The target is a phage head closure protein from Clostridium perfringens: MMVNVGELKDKIEIYSIENVTDENTGIDTEKEVLKFTLRAKHQPMNGKEFYQNSSDNIEIFSKFLCRKRDISEKDIVVYNGKKFNIEFIEPIGMDFIKLHATYREV

The starting design is a minibinder of 84 residues: SEYEKRKRRRIKRQLKRYLRKMKKAKSKEEFRFFENPFLWVLETAYLASKYSPEGEKFLRLYLKFLKKYKKAFAKGKAKFGLSN

Here is the predicted structure of the unmutated complex.
Amino acid sequence: MMVNVGELKDKIEIYSIENVTDENTGIDTEKEVLKFTLRAKHQPMNGKEFYQNSSDNIEIFSKFLCRKRDISEKDIVVYNGKKFNIEFIEPIGMDFIKLHATYREV
Amino acid sequence: SEYEKRKRRRIKRQLKRYLRKMKKAKSKEEFRFFENPFLWVLETAYLASKYSPEGEKFLRLYLKFLKKYKKAFAKGKAKFGLSN
């Protein structure tokens, strides 16, 4: 299997979700903490914005090929200001991964 | 685990939804529009079957919907002239 690292031209950020509990109130909050900034190859599902004209609220799927890092399926991918949930982390050889992601509406 | 079980349930729900929309499509374009997300989710089930500690359960989910997909595609080919 072969990865052309010269094609990793996109920039993504990986955030972990950390729970922070206020000891006085016991209220849990979630905080996003930057974990990695990586070069990646972004692979959009359709290659076009066809789904924006649909009334069916289809999920936006993307794949991000990047170097292997300690990333969890619970982490968040940020690409071009859009947050994606990680559905699966596919091993690509020994040194790379492909993140299967869905756009996450805020 | 409960995490893996919830993941399988979410994947199953997505597969059912996109497959239903493919079956109800009125045009080649609409069929392909819903086929794309269906196939991406189906791939996720396949990959989970290889790497999950509960892989056998994901494999059964994958095979079930692969069979349903083949039937839907055959009907779409007949209706819209789909090509591989």
């Amino acid at each position: 299997m072969m990865v052309n690292v010269g094609e990793l031209k996109d920039k993504i950020e990986i955030y972990s979700i950390e729970n922070v509990t206020d000891e006085n109130t016991g209220i849990d909050t979630e905080k996003e903490v930057l974990k990695f900034t990586l070069r990646a190859k972004h692979q959009p599902m359709n290659g076009k914005e066809f789904y924006q004209n649909s009334s069916d609220n289809i999920e936006i799927f993307s794949k991000f090929l990047c170097r292997k890092r300690d990333i969890s399926e619970k982490d968040i991918v940020v690409y071009n200001g859009k947050k994606f949930n990680i559905e699966f982390i596919e091993p690509i050889g020994m040194d790379f991964i492909k993140l299967h992601a869905t756009y996450r509406e805020v | 685990s409960e995490y893996e079980k919830r993941k399988r349930r979410r994947i199953k729900r997505q597969l059912k939804r996109y497959l239903r929309k493919m079956k109800k499509a009125k045009s080649k374009e609409e069929f392909r529009f819903f086929e794309n997300p269906f196939l991406w989710v189906l791939e996720t089930a396949y990959l989970a079957s290889k790497y999950s500690p509960e892989g056998e359960k994901f494999l059964r989910l994958y095979l079930k919907f692969l069979k349903k997909y083949k039937k839907a595609f055959a009907k779409g080919k007949a209706k819209f002239g789909l090509s591989n």

The site spans strands of the target and the loops and helix beside them. Binder helix 1 faces a largely acidic stretch that includes target D56, E59, E73 and E87. Helix 2 lies across a more hydrophobic surface, running from target F50 and Y51 past M45, I58 and F61 to F88 and P91. All structures and binding outcomes here are computed, not measured, and may be mistaken.

Step 1 is Y18L, in helix 1. The tyrosine rests against target I58 and hydrogen bonds to the side chain and backbone of target E59. Predicted binding by the Y18L variant trails that of the starting design. The complex cannot be modelled with confidence. Leucine has no hydroxyl and a shorter reach, so losing the hydrogen bonds is a plausible cause.

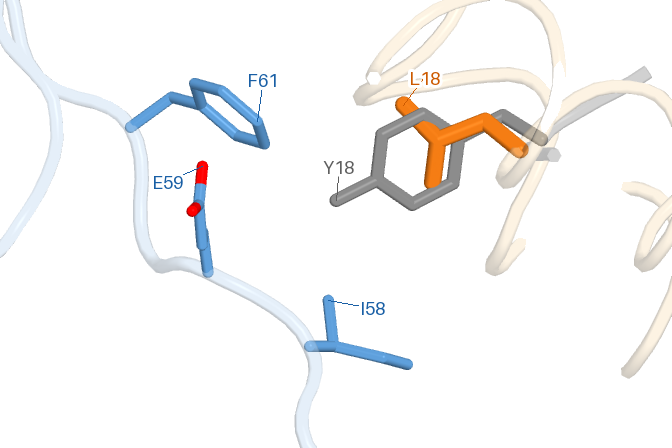
Y18L beside target I58, E59 and F61, with the old side chain in gray, the new one in orange and target residues in blue. Dashes in these pictures mark polar contacts in a single prediction; a bond that most other predictions lack is treated as absent in the text.

Step 2 is F33L, in helix 2, where the phenylalanine sits against target F50, Y51 and I58. The call for F33L is that predicted binding is about flat, so the starting design stays. Leucine only grazes target I58. Binder K21 and E29 lose their packing on target D56 and F50, while binder Q14 settles against target E59. The aromatic contacts may be worth less than they appear, or the gain elsewhere may offset them.

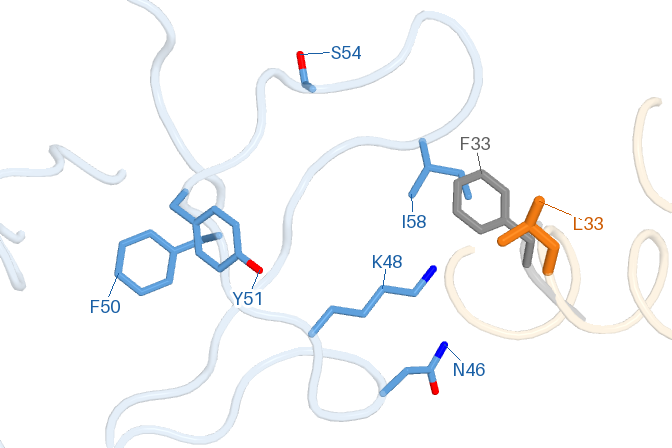
F33L near target F50, Y51 and I58.

Step 3, F33D+W40L, changes that same phenylalanine along with the helix 2 tryptophan that covers target M45, F61, S62 and K63. The computed result is weaker binding to the target. No reliable pose emerges. A charge beside hydrophobic residues and the loss of a broad ring could each be costly, and this step cannot separate them.

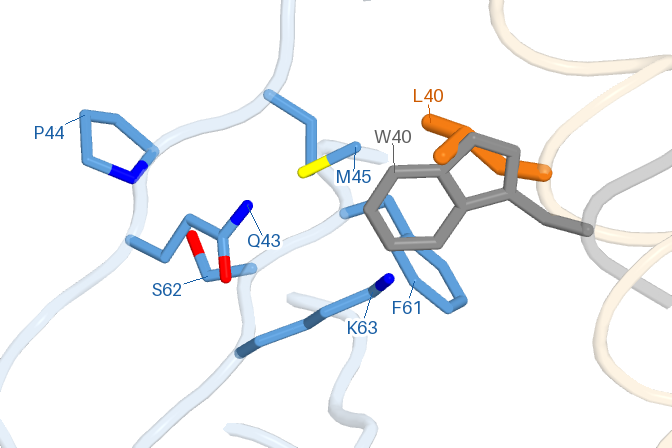
W40L near target M45, F61, S62 and K63.

Step 4 is R10Y, at a helix 1 arginine that forms a salt bridge with target E87. In the prediction, the variant seems to bind less strongly than the starting design. Its placement on the target is uncertain, but a neutral tyrosine cannot replace the charge pairing, which probably accounts for the loss.

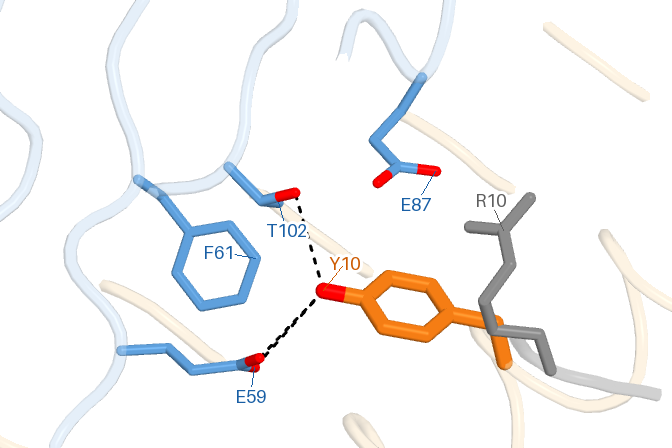
R10Y near target E59, F61, E87 and T102.

Step 5 is Q14R, one turn along helix 1, where the glutamine only brushes target E59. Q14R is expected to leave the binder holding the target far more tightly, and the variant becomes the best design so far. The arginine lies against target E59 and forms salt bridges with both E59 and E87, although binder K21 stops packing on target D56. A long, positive side chain likely suits this spot because it can span the neighbouring carboxylates.

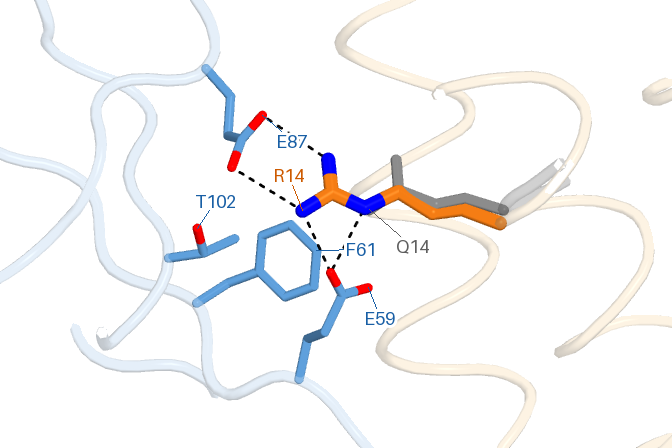
Q14R near target E59, F61, E87 and T102.

Step 6 adds N36L+L47R to the Q14R design, both in helix 2. Binder N36 touches target M45 and hydrogen bonds to the backbone of target N46, while binder L47 lies on target F88, E90 and H100. Modelled binding falls short of the best design so far. L36 touches target M45 and N46 without the hydrogen bond. R47 keeps the leucine's partners and adds a salt bridge to target E90, and binder Y18, T44 and Y51 also gain contacts. The lost hydrogen bond or the cost of partly burying a charge may outweigh these gains, but neither mutation is isolated here.

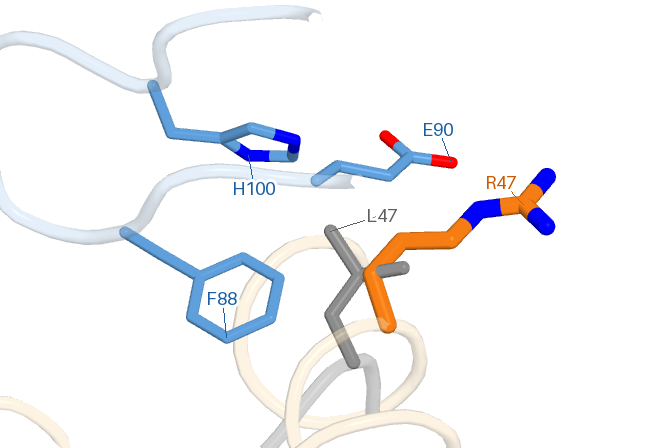
L47R near target F88, E90 and H100.

Step 7, L47V, shortens the leucine that lies on target F88, E90 and H100. The call for L47V is that predicted binding is down. Valine still meets target F88 and E90 but no longer reaches H100. Leucine probably fills this patch better, and its shape is also more favorable in a helix.

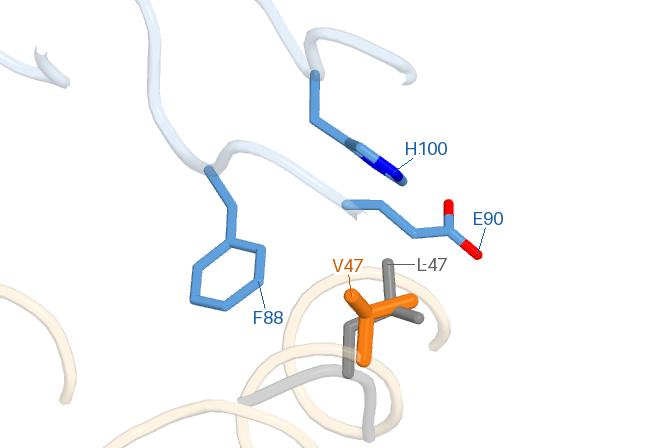
L47V near target F88, E90 and H100.

Step 8 is E30K, a charge reversal at a helix 2 position with no consistent target contact. The computation gives much weaker binding to the target. The variant has no dependable pose, and the contacts do not explain so large a loss.

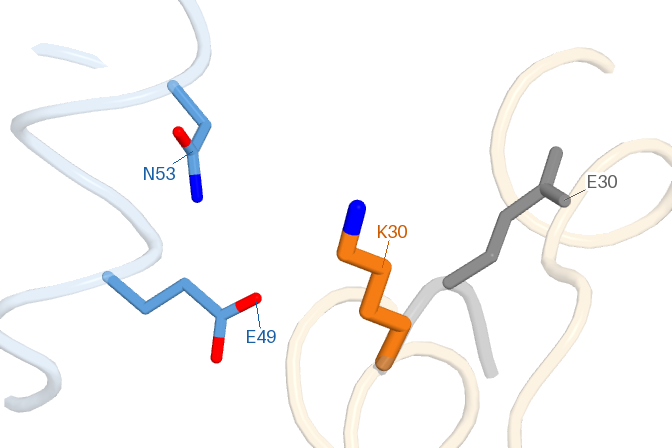
E30K near target E49 and N53.

Step 9 is Y3K, near the start of helix 1, where the tyrosine hydrogen bonds to target E73. As modelled, the variant appears to bind less strongly than the best design so far. Lysine finds no lasting partner, though binder P37 picks up target M45. The lost hydrogen bond is the likely cost, and a positive charge near an acidic residue evidently does not guarantee a salt bridge.

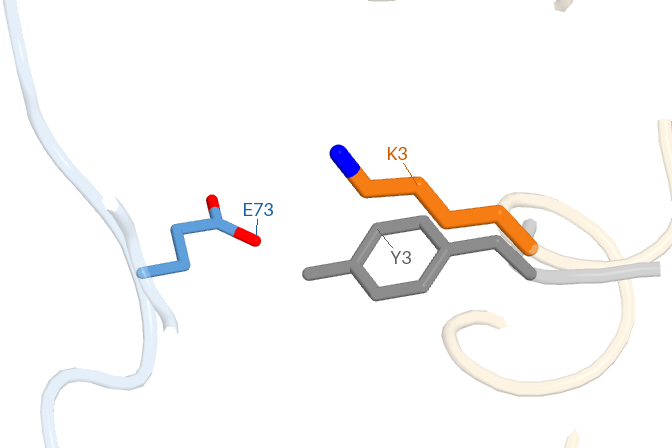
Y3K near target E73.

Step 10, W40N, puts a small polar residue in place of the tryptophan over target M45, F61, S62 and K63. W40N is predicted to leave the binder attached less tightly. Asparagine retains only target M45 and F61. Binder R14, Y18 and N36 all lose packing, and binder R17 comes close to the like charge of target R104. The large ring may help seat the surrounding interface as well as covering its own patch.

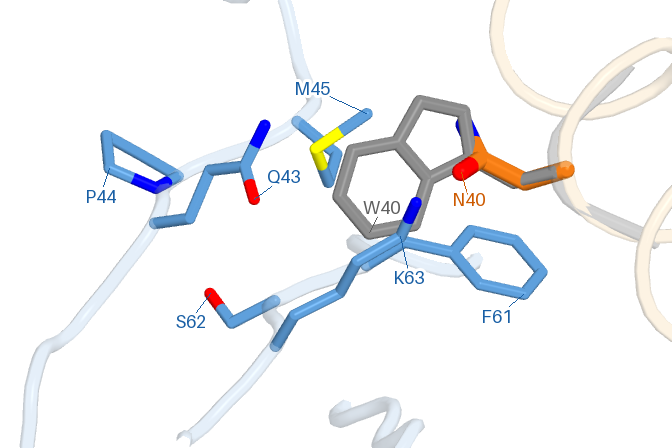
W40N near target M45, F61, S62 and K63.

Step 11 tries Y18L with R14 now present. The tyrosine still touches target I58 and hydrogen bonds to target E59. Predicted binding trails that of the best design so far. Leucine makes no stable contact, and binder P37 shifts from target I58 to M45. New contacts from binder K7 and W40 apparently do not compensate. Together with step 1, this suggests that the position needs tyrosine's reach and hydroxyl.

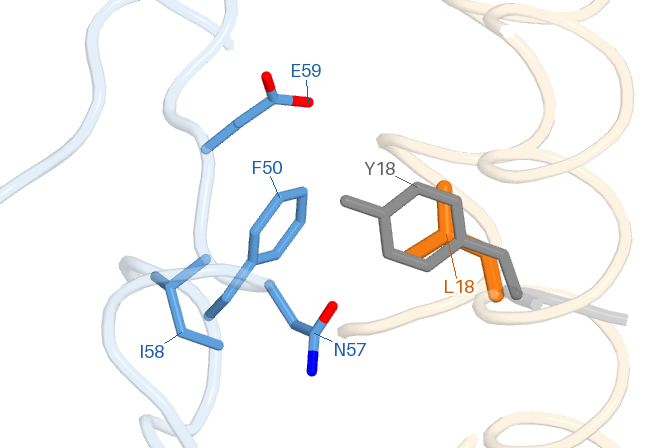
Y18L near target F50, N57, I58 and E59.

Step 12 is W40N+V41A, which shrinks adjacent helix 2 residues. Both touch target F61, and the tryptophan also covers target M45, S62 and K63. The call for this pair is that predicted binding is sharply down. No trustworthy pose is found. The drop exceeds that of W40N alone, which suggests that trimming the valine does further harm when the tryptophan is absent.

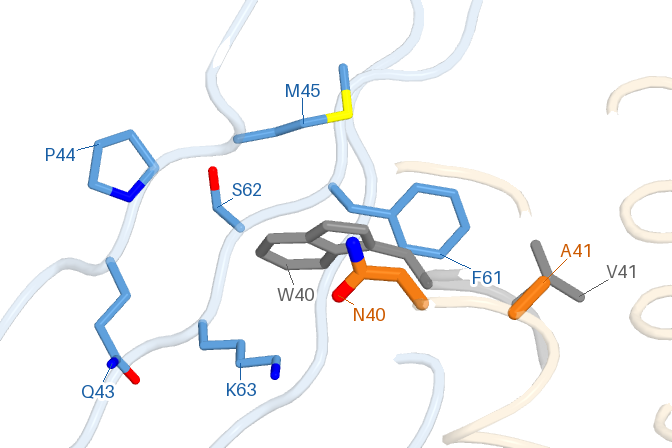
W40N+V41A near target M45, F61, S62 and K63.

Step 13 is E43D, at the helix 2 glutamate that forms a salt bridge with target K63. Computed binding to the target is far weaker. Aspartate carries the same charge but only skims target K63 and H100, and the salt bridge is gone. Being one methylene shorter probably leaves the carboxylate too far from the lysine.

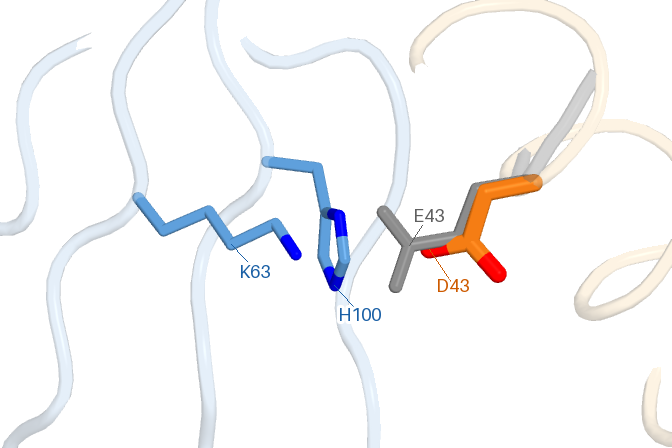
E43D near target K63 and H100.

Step 14, N36H, replaces the asparagine that touches target M45 and hydrogen bonds to the backbone of target N46. The modelled variant seems to bind less strongly than the best design so far. Histidine lies against both target residues but lacks the hydrogen bond. Leucine lacks it too in step 6, so the small amide may fit this arrangement better than a bulkier group.

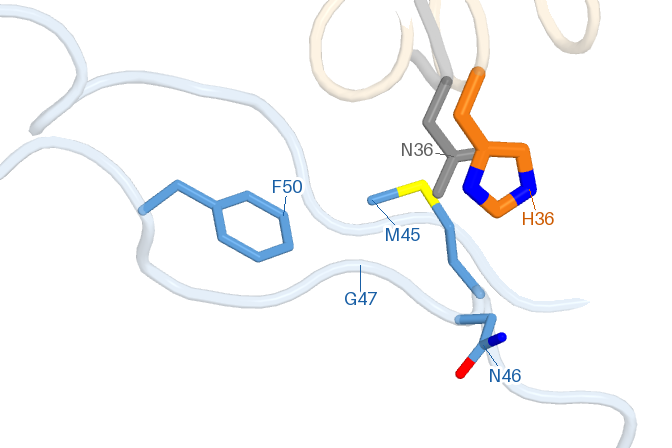
N36H near target M45, N46, G47 and F50.

Step 15 is P37I+V41A, in the middle of helix 2, where the proline touches target I58 and the valine touches target F61. The pair is expected to leave the binder holding the target more tightly, and Q14R+P37I+V41A becomes the best design so far. I37 rests on target M45, while A41 has no regular contact. Binder Y18, K21 and E30 gain packing on target E59, I58 and F50, respectively. Binder N36 and W40 leave target M45, and W40 also leaves target S62. Removing a proline may regularize the helix, and the smaller alanine may give it room to settle, but neither mutation can be credited alone.

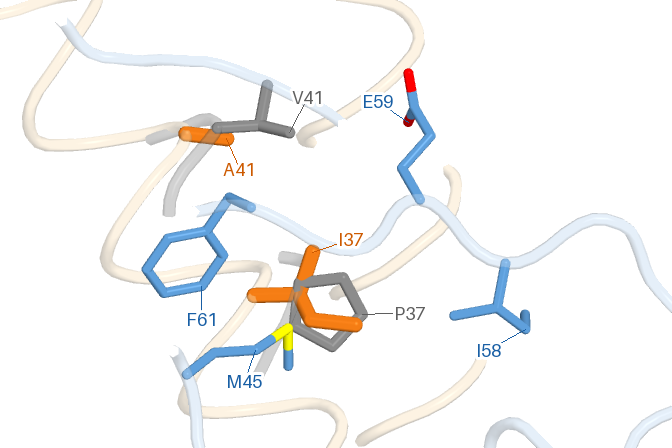
P37I+V41A near target M45, I58, E59 and F61.

Step 16 makes R14Q+F34Y on this new design. Binder R14 bridges target E59 and E87, and F34, in helix 2, leans on target I58. Predicted binding falls far behind that of the best design so far. Glutamine offers only a hydrogen bond to target E87, and tyrosine makes glancing contact with target F50, S54 and I58. Given step 5, the missing salt bridges are a likely cause, though F34Y may contribute.

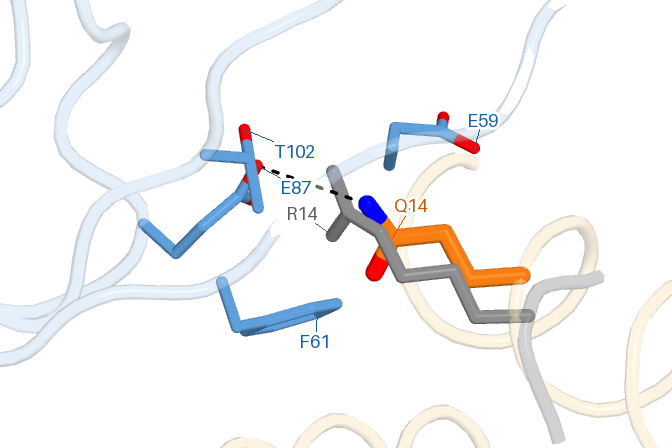
R14Q near target E59, F61, E87 and T102.

Step 17, R14K, exchanges one positive residue for another where the arginine both packs against and pairs with target E59 and E87. The call for R14K is that predicted binding is down. Lysine keeps the salt bridges but loses the packing on target E87. Binder W40 loses its hydrogen bond to target H100, and binder R17 nears target R104 while gaining a hydrogen bond to the backbone of target D56. Charge alone seems insufficient, perhaps because arginine's broad, flat end fits between the glutamates better.

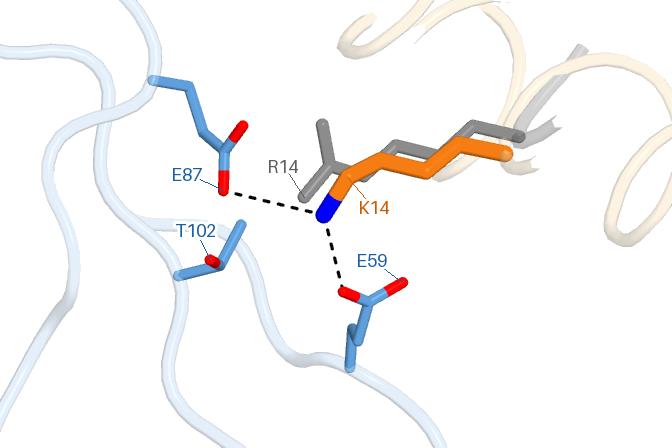
R14K near target E59, E87 and T102.

Step 18 is K21E+I37R. Binder K21, in helix 1, pairs with target D56 and touches target I58, while binder I37 sits on target M45. The computed outcome is weaker binding to the target. E21 makes no persistent contact. R37 reaches target M45, I58 and F61 and hydrogen bonds to the backbone of target E59, while binder Y18 loses its own bond to that backbone and its packing. Repulsion from target D56 and displacement of the tyrosine are both plausible causes.

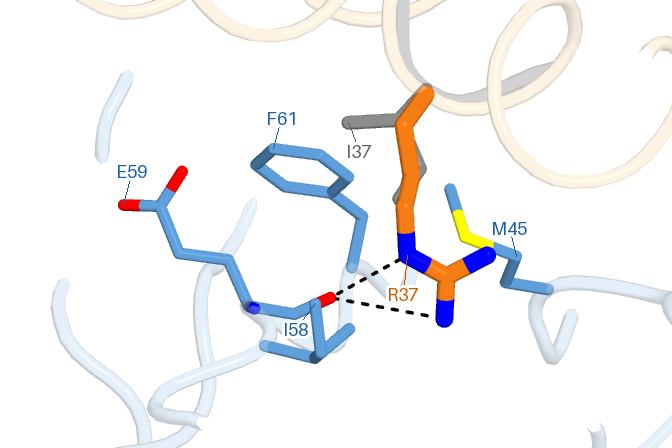
I37R near target M45, I58, E59 and F61.

Step 19 is T44I, at a helix 2 threonine in only light contact with target F88 and H100. In the prediction, the variant seems to bind about as strongly as the best design so far, and it is not kept. Isoleucine packs against both residues, but binder W40 loses its packing and hydrogen bond with target H100, and binder Y18 loses packing on target E59. The gains and losses may simply cancel.

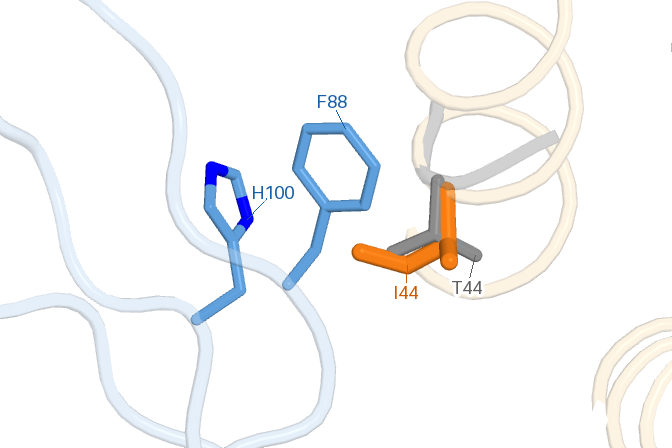
T44I near target F88 and H100.

The best design overall carries Q14R+P37I+V41A. Its interface is modelled with confidence, and it is predicted to bind far better than the starting design.

Its sequence is: SEYEKRKRRRIKRRLKRYLRKMKKAKSKEEFRFFENIFLWALETAYLASKYSPEGEKFLRLYLKFLKKYKKAFAKGKAKFGLSN

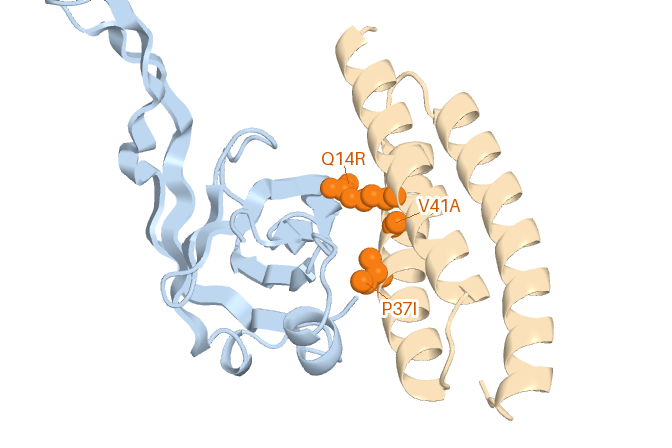
The final complex, with the target in pale blue, the binder in pale orange and the side chains of Q14R+P37I+V41A as orange spheres.

The predictions favor a binder that meets the target's acidic stretch with long, positive side chains on helix 1. The clearest case is arginine at 14, between target E59 and E87, where it outperforms both glutamine and lysine. Binder R10 supports it at target E87, while binder K7 and K21 pair with target E73 and D56, although K7 is untested and K21 is changed only in a pair. Positions 3 and 18 favor tyrosines that hydrogen bond to target E73 and E59.

On helix 2, the predictions favor a large aromatic residue at 40 over target F61, a full-length glutamate at 43 for target K63, and leucine at 47 against target F88 and H100. Isoleucine at 37 and alanine at 41 are supported as a pair, with W40 in place. Asparagine is preferred at 36, at least before that pair is introduced. Leucine at 33 and isoleucine at 44 are tolerated without a clear gain.

The changes to avoid, on these predictions, are shortening binder residues 18, 40, 43 or 47, removing positive charge opposite target E59 and E87, and placing lysine at binder position 30. Extra contacts from one side chain are not enough to recommend a mutation, especially when binder Y18 or W40 loses its hold on the target in exchange.